# Substitutions in a minibinder against an NTF2 fold immunity protein

The target was an NTF2 fold immunity protein domain-containing protein from Enterobacterales.

Target sequence: MNQSVAMSNESPEILVRQFQQDYMEWNDYAFSLMGSKPDEYTELADKAWRRLLTKYTLPDFVGEPIAFGSESSHDPKKEKILSVVKSTNNITVVTTQYIVPDGYSPIYEYYLIFQDGRWYLTQVYFVDEGQLYPGL

Starting binder sequence: MKLTFYVSPENKVKVKNEPSEKEEEIAKLYAELLKYNPAAFIKSKDIKPEVKVNRDGSMIITIDVK

Folding the sequences together gives this model.
């Protein structure tokens, strides 16, 4: 009865961690399909991506075309939360850093809105040199 | 050491971290290879890059250089 509400009501940080885990599993699924099912992987990966988006985003959210690689852009075990900042318009921004020891560790910003008694993810940005690159 | 490159959708390459003096030559070589043929570089079994792909088609490419 309250599973989605409990997940949505806990905190922006918990939603971000759940998204990171689901994103990583999706990325690795899509990447493995590219090798094993080269003629079908785009359709299967896109279908799985759309299901992932419906768990986290507002109805009618239209995401970007799928993109995946040999390394997931998000990983709850590698991303350190740097800050959680609430804005004046019921928007919360969770900033993370994907830790790459002895290397370059990119920064991400997760934008969330509180609406209808729960948190929704509205966008995730890769932050590079003052520019924001959408990741949903 | 892990070298990281950002490759724009237009194949412009930025080095995201400073190579050590000993890795300067290989960093320049990899940047040139990425500029001219990023697809072949990404698929290299010898280099084994870790590739994050952003929605706009840009890439963050990390290589463990010993």
């Amino acid at each position: 009865m309250n599973q989605s509400v409990a997940m949505s009501n806990e905190s922006p940080e918990i939603l971000v961690r759940q998204f990171q885990q689901d994103y990583m599993e999706w990325n690795d699924y899509a990447f493995s399909l590219m090798g094993s099912k080269p003629d079908e992987y785009t359709e299967l990966a896109d279908k799985a991506w759309r299901r992932l988006l419906t768990k986290y985003t507002l109805p009618d959210f239209v995401g970007e075309p799928i993109a995946f690689g040999s390394e997931s852009s998000h990983d709850p075990k590698k991303e350190k939360i740097l800050s959680v900042v609430k804005s004046t318009n019921n928007i919360t921004v969770v900033t993370t850093q994907y830790i790459v020891p002895d290397g370059y560790s990119p920064i991400y910003e997760y934008y969330l809105i509180f609406q209808d008694g729960r948190w929704y993810l509205t966008q995730v940005y890769f932050v590079d040199e003052g520019q924001l690159y959408p990741g949903l | 050491m892990k070298l990281t490159f950002y490759v724009s959708p237009e194949n412009k390459v930025k080095v995201k971290n400073e190579p050590s003096e000993k890795e300067e030559e290989i960093a320049k070589l990899y940047a040139e290879l990425l500029k001219y043929n990023p697809a072949a570089f990404i698929k290299s079994k010898d280099i084994k890059p870790e590739v994050k792909v952003n929605r706009d088609g840009s890439m963050i490419i990390t290589i463990d250089v010993k």

All structures and binding outcomes described here were computed by a model, and none was measured.

1. Y6F, on the binder's first strand, made predicted binding stronger. Tyr6 had rested against the target's Phe126, and Phe6 kept that contact while also reaching Tyr133. Dropping the hydroxyl probably suited this aromatic patch. Elsewhere, binder Lys14 gained a salt bridge to target Asp128, binder Asn54 met Tyr133, and binder Arg55 traded a hydrogen bond to target Gly135 for a backbone one to Pro134. This design became the reference.

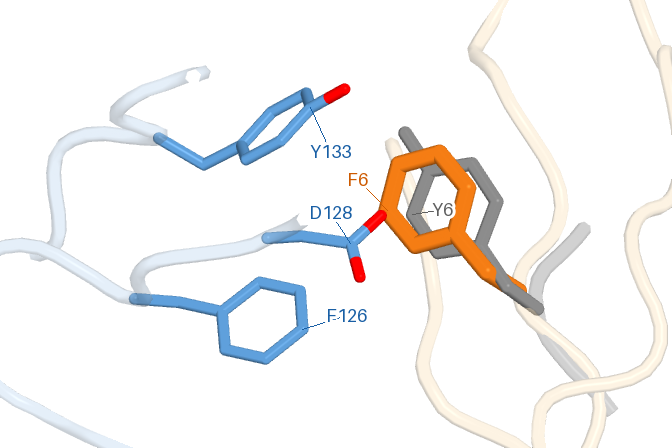
Y6F beside target Phe126, Asp128 and Tyr133, with the old side chain gray, the new one orange and target residues blue. These views use one predicted model apiece and draw its polar contacts as dashes; a bond that most other predictions lack is treated as absent in the text.

2. K16Q/N54H, in a loop and the third strand respectively, ranked lower than the reference. Lys16 had lain against the target's Tyr104 and formed salt bridges with Asp128 and Glu129, whereas neutral Gln16 found no lasting partner. His54 left target Tyr133 and only grazed Thr42, Ile66 and Ala67. The whole binder also sat differently, and the blame could not be assigned to either substitution.

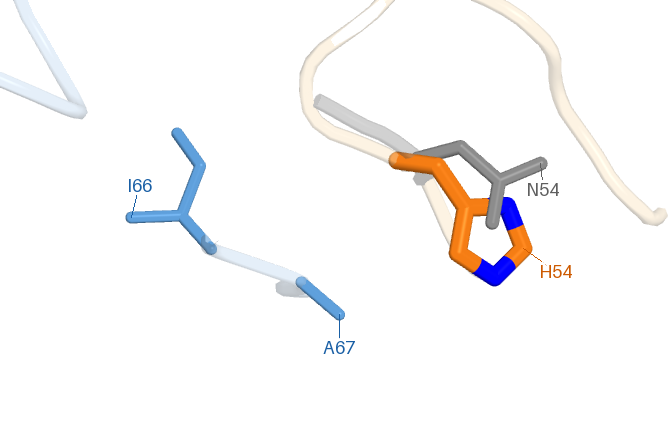
N54H near target Ile66 and Ala67, with the old binder laid onto the new pose.

3. With K2Y, in the first strand, computed binding went down. The backbone of Lys2 had hydrogen-bonded to that of the target's Asp102, but Tyr2 merely brushed the loop from Pro101 to Gly103. The bulky ring may have disturbed that pairing. Binder Asn17 and Asn54 also lost touch with target Tyr104 and Tyr133, respectively.

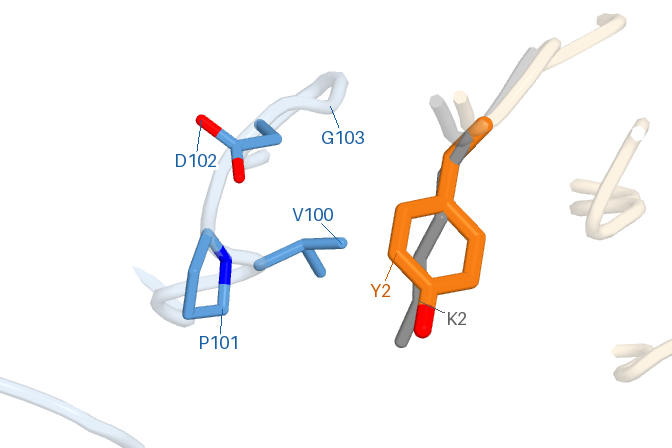
K2Y beside target Val100, Pro101, Asp102 and Gly103.

4. Predicted binding was weaker after K14G, in the second strand. Lys14 had paired its positive charge with the target's Asp128 and Glu129, and glycine made no steady contact in its place. Losing those salt bridges was the likely cost, although glycine can also loosen a strand. Packing between binder Glu50 and target Glu71 disappeared too.

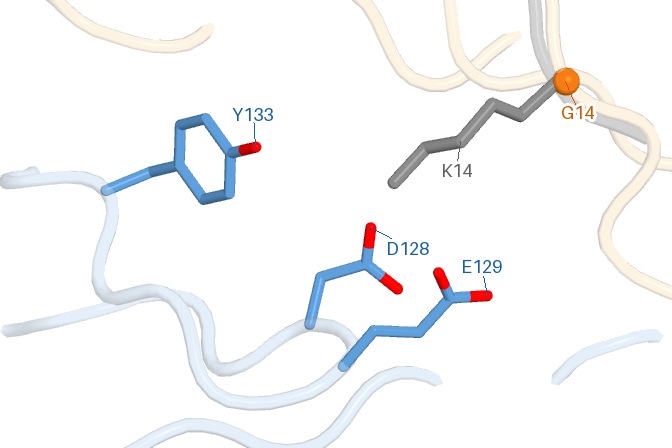
K14G with target Asp128, Glu129 and Tyr133.

5. I60V, in the fourth strand, left computed binding about the same. Valine is one carbon smaller than isoleucine, yet it still packed against the target's Phe126, suggesting that the missing carbon had contributed little. The reference kept Ile60.

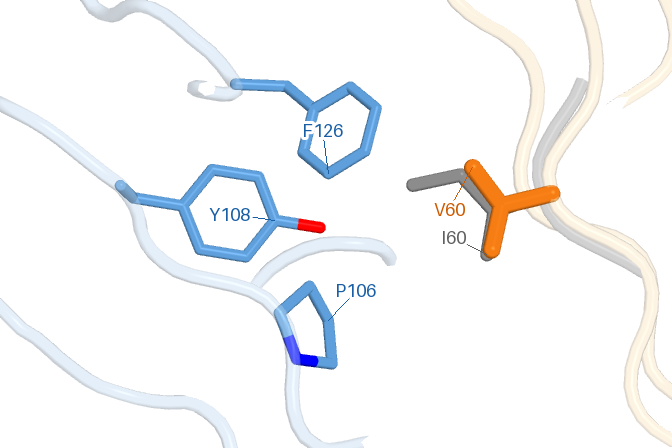
I60V near target Pro106, Tyr108 and Phe126.

6. The third-strand substitution K52E ranked far lower. Lys52 had stretched along the target's Glu71, Ser72, Ser73 and Tyr98. With glutamate there, the binder could not be placed reliably, so its new contacts were unknown. Repulsion between the new negative charge and Glu71 was a plausible cause.

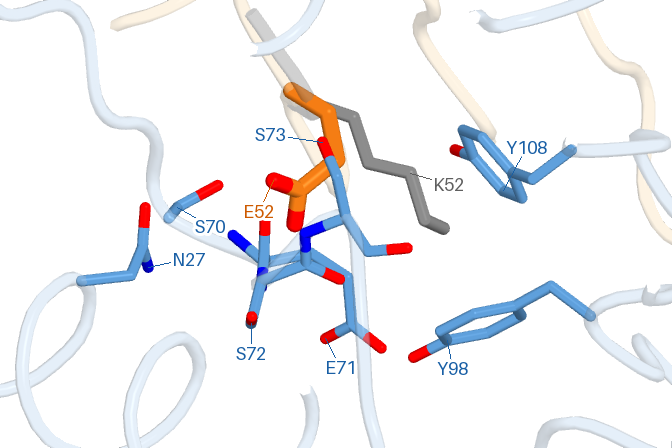
K52E laid onto the earlier design's pose, with target residues including Glu71, Ser72, Ser73 and Tyr98.

7. With I60L, in the fourth strand, computed binding went up. Like isoleucine and valine, leucine touched the target's Phe126, but it also reached Tyr104 and Pro106. Leucine branches farther from the backbone, which apparently let it fill this hydrophobic patch more fully. Binder Lys2 gained contact with target Val100 as well. The new reference carried Y6F/I60L.

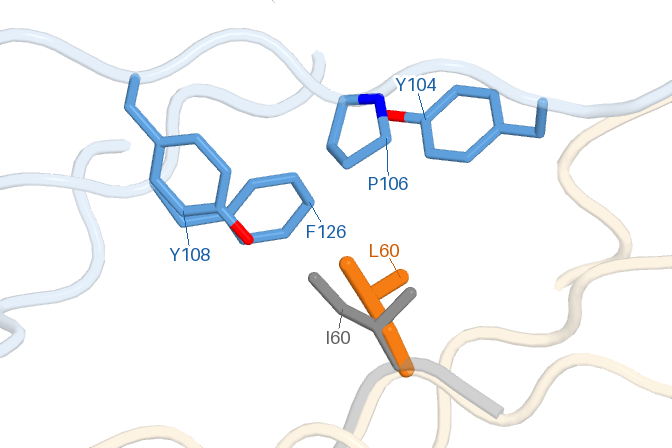
I60L among target Tyr104, Pro106, Tyr108 and Phe126.

8. R55T, in the loop after the third strand, gave weaker predicted binding. Arg55 had lain against the target's Glu64, Pro134, Gly135 and Leu136 and hydrogen-bonded to the backbone of Pro65. The shorter Thr55 kept the packing with Glu64 and Gly135 and bonded to the Pro134 backbone instead. Its reduced reach may have mattered, as may the loss of the salt bridge from binder Lys14 to target Asp128.

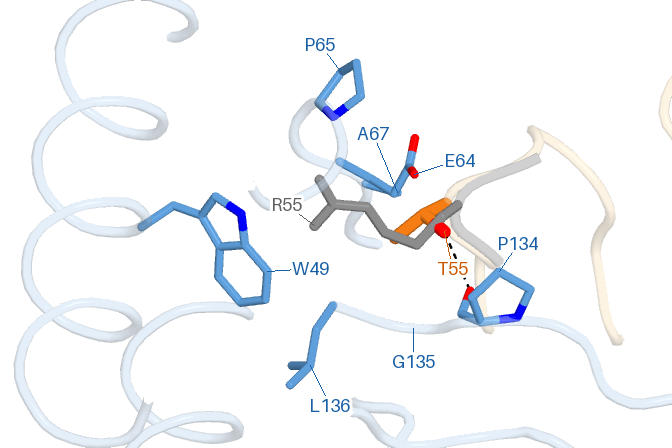
R55T with target residues including Glu64, Pro65, Pro134, Gly135 and Leu136.

9. The design carrying E50H, in the third strand, ranked lower. Glu50 had put a negative charge near the target's Glu71, whereas His50 packed against that residue and hydrogen-bonded to it. This looked favorable, so the local contacts did not explain the result. Farther away, the backbone of binder Met1 lost its hydrogen bond to target Asp102.

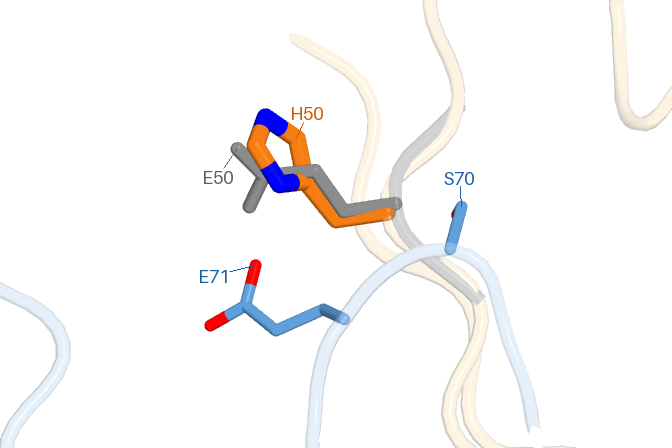
E50H beside target Ser70 and Glu71.

10. P49I, in the loop leading into the third strand, made predicted binding far weaker. Pro49 had formed a backbone hydrogen bond with the target's Ser70, which Ile49 scarcely reached. The bond from binder Met1 to target Asp102 was also lost. Proline restricts the backbone, and it may have held this loop in a shape suited to the reference pose.

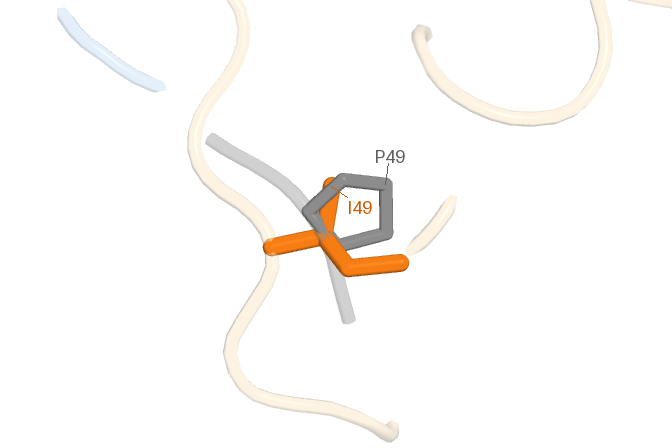
P49I, with no target residue close enough to be drawn.

11. Computed binding went down sharply with the loop substitution K16H. His16 still leaned on the target's Tyr104, but the salt bridges that lysine had made with Asp128 and Glu129 were gone. Histidine is shorter and mostly uncharged at neutral pH, which probably made it a poor partner for these acidic residues.

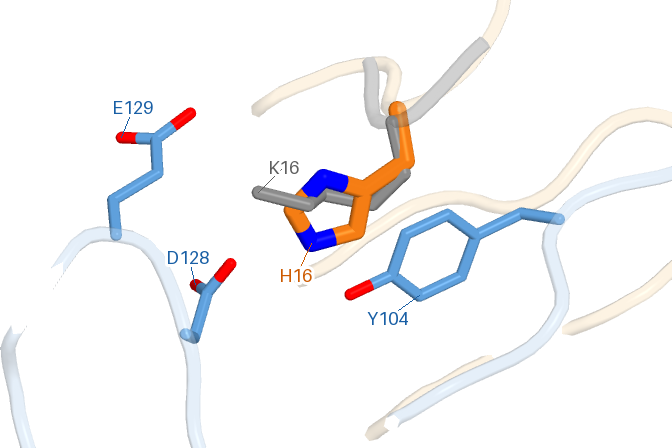
K16H with target Tyr104, Asp128 and Glu129.

12. K16A, at the same loop position, ranked far lower. Alanine retained contact with the target's Tyr104 but could form no salt bridges. Binder Met1, Lys2 and Pro49 also lost contacts with target Asp102, Val100 and Ser70, respectively. Together with the histidine and glutamine designs, this suggested that position 16 needed a long, positive side chain.

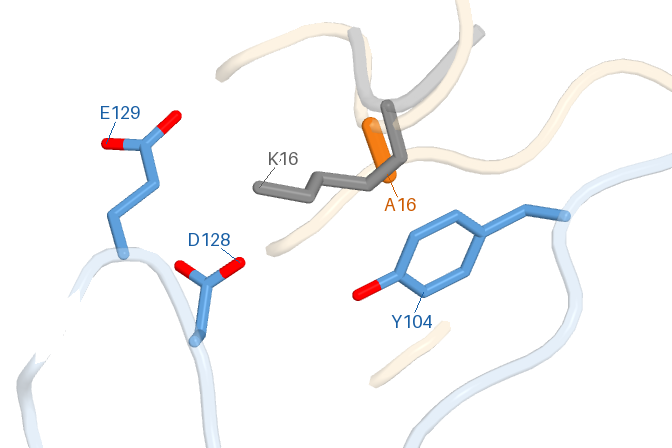
K16A with target Tyr104, Asp128 and Glu129.

13. K52E was tried again, now with Leu60 present, and predicted binding was far weaker. Lysine's contacts with the target's Glu71, Ser72, Ser73 and Tyr98 once more gave way to a complex too uncertain to interpret. The extra packing at position 60 evidently could not offset the charge reversal.

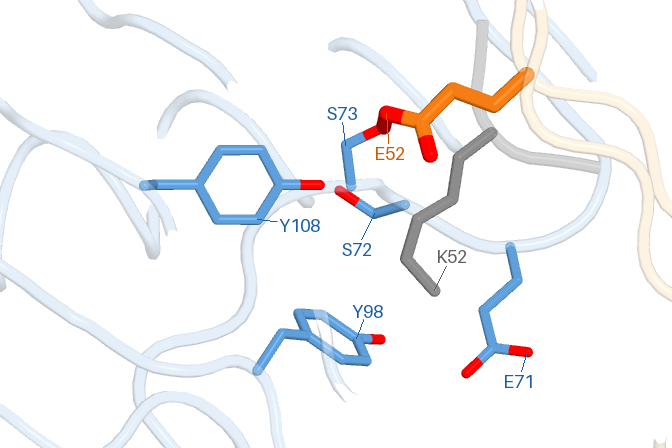
K52E near target Glu71, Ser72, Ser73, Tyr98 and Tyr108.

14. After T4Y, in the first strand, computed binding went down. Thr4 had touched the target's Tyr104, and the larger Tyr4 added Val100 and Gly103, while binder Asp56 met target Pro134. However, binder Met1 and Lys2 lost their backbone hydrogen bonds to target Asp102, and Lys2 left Val100. The ring seemed to gain its packing at the expense of more useful contacts.

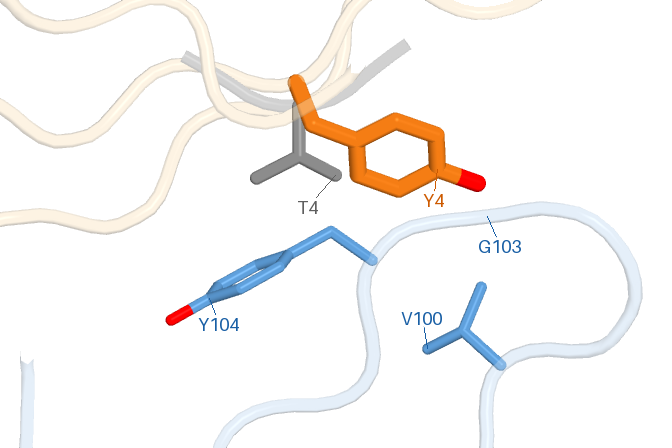
T4Y beside target Val100, Gly103 and Tyr104.

15. E50D, in the third strand, ranked about level with the reference. Asp50 gained some packing against the target's Glu71 but, like glutamate, kept a negative charge close to it. Shortening the acid apparently changed little, and the substitution was not kept.

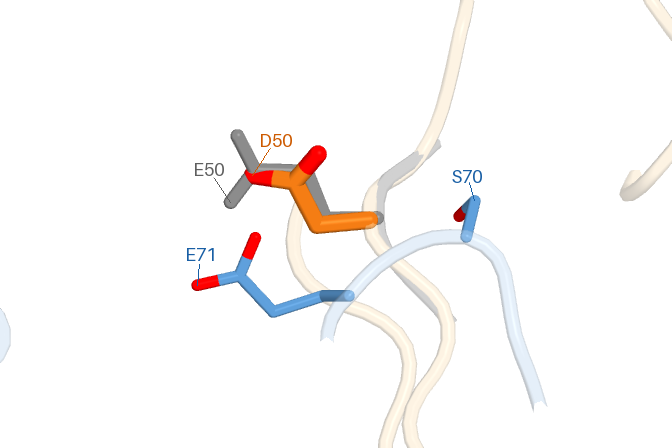
E50D beside target Ser70 and Glu71.

16. P49I/R55K, in the loops flanking the third strand, gave weaker predicted binding. The binder adopted another pose, in which Ile49 touched the target's Phe31 and hydrogen-bonded through its backbone to Ser70. Lys55 held no steady contact, giving up arginine's hold around target Glu64 and Pro134. The drop was smaller than for P49I alone, but the shifted pose made the reason hard to read.

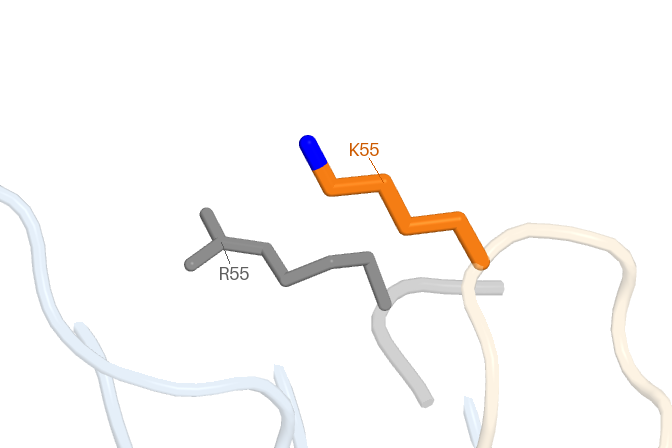
R55K with the old binder laid onto the new pose and no target residue close enough to be drawn.

17. M1R/D56M, at the start of the first strand and in the loop after the third, ranked lower. The backbone hydrogen bond from Met1 to the target's Asp102 dwindled to a glancing contact, and binder Lys2 came off target Val100. Asp56 had only skimmed target Tyr133, and Met56 did no more at Pro134. The visible losses lay near position 1, though neither substitution was tested alone.

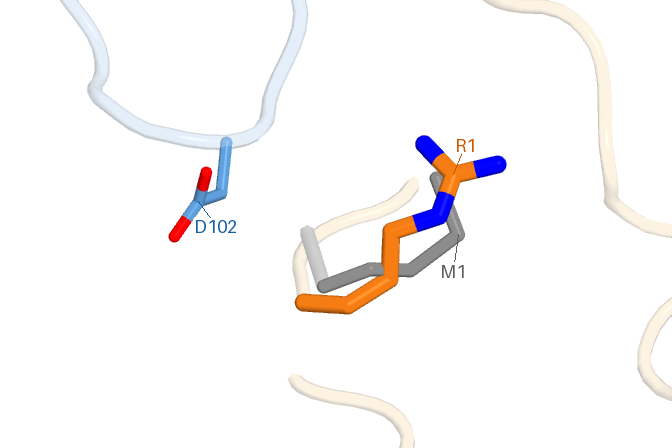
M1R next to target Asp102.

18. E50K/R55T, in the third strand and the following loop, made predicted binding stronger. Lys50 packed against the target's Glu71, replacing a like charge with an opposite one. Thr55 touched target Glu64, Gly135 and Leu136, and exchanged arginine's bond to Pro65 for backbone and side-chain hydrogen bonds to Pro134. Binder Val53 gained a backbone hydrogen bond to target Ser73, and binder Asp56 settled against Pro134. Since R55T alone had ranked lower, E50K probably supplied the gain, by itself or in concert with threonine. Both were carried into the reference.

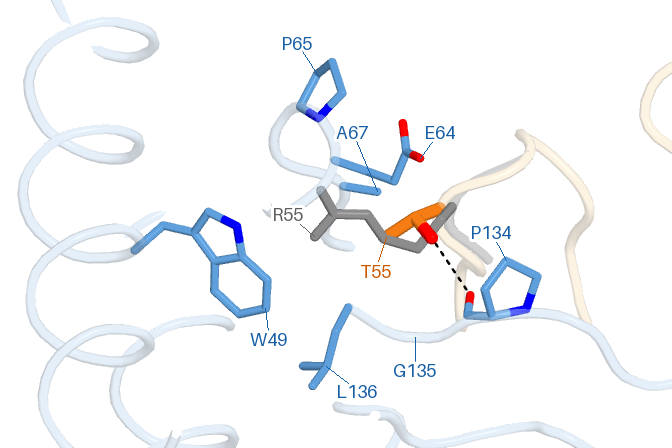
R55T with target residues including Glu64, Pro65, Pro134, Gly135 and Leu136.

19. With L60K, in the fourth strand, computed binding went down steeply. Leu60 had nestled among the target's Tyr104, Pro106 and Phe126, whereas the lysine design had no trustworthy placement. Burying a charge in that hydrophobic patch was probably too costly, and the reference kept leucine.

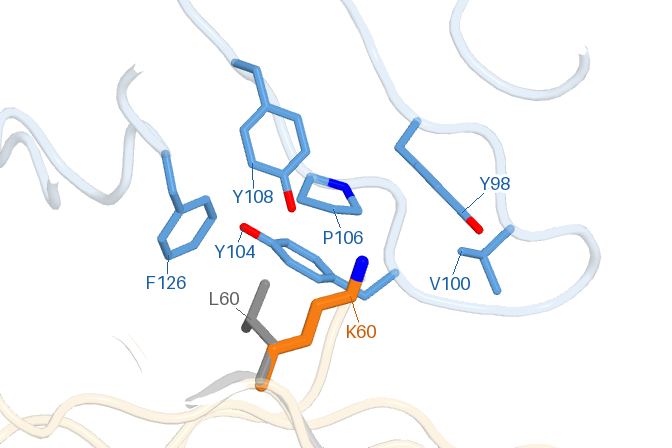
L60K laid onto the earlier design's pose, with target residues including Tyr104, Pro106 and Phe126.

The best design overall was design 18, which carried Y6F/E50K/R55T/I60L. It ranked far higher than the starting binder, and its interface was predicted with confidence.

Final binder sequence: MKLTFFVSPENKVKVKNEPSEKEEEIAKLYAELLKYNPAAFIKSKDIKPKVKVNTDGSMLITIDVK

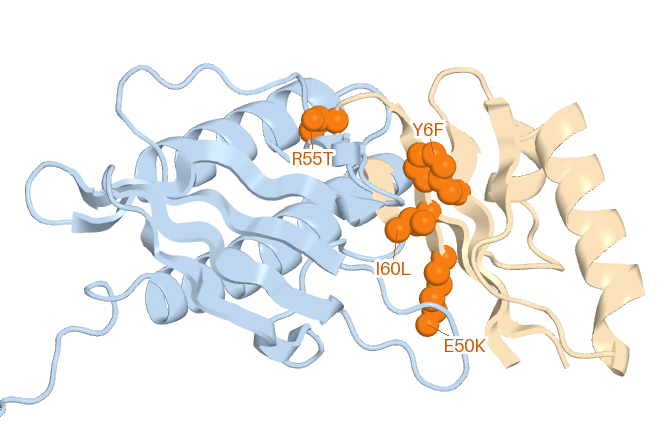
The final complex, with the target pale blue, the binder pale orange and side chains that differ from the start as orange spheres.

The predictions favored hydrophobic side chains around the target's Phe126: phenylalanine at binder position 6, which also reached Tyr133, and leucine at 60, which also reached Tyr104 and Pro106. They favored lysines facing the target's acidic residues, at 14 and 16 for Asp128 and Glu129, and at 50 and 52 for Glu71. Lysine at 50 was only tested with threonine at 55, and simply replacing the acid with histidine did not help.

The predictions also favored keeping the backbone hydrogen bonds from binder Met1 and Lys2 to target Asp102, and from binder Pro49, Val51 and Val53 to the target's Ser70 to Ser73 loop. The changes most worth avoiding were a negative charge at binder position 52, lysine at 60, and the loss of Lys16 or Pro49. Glycine at 14 and bulky tyrosines at 2 or 4 carried smaller predicted costs.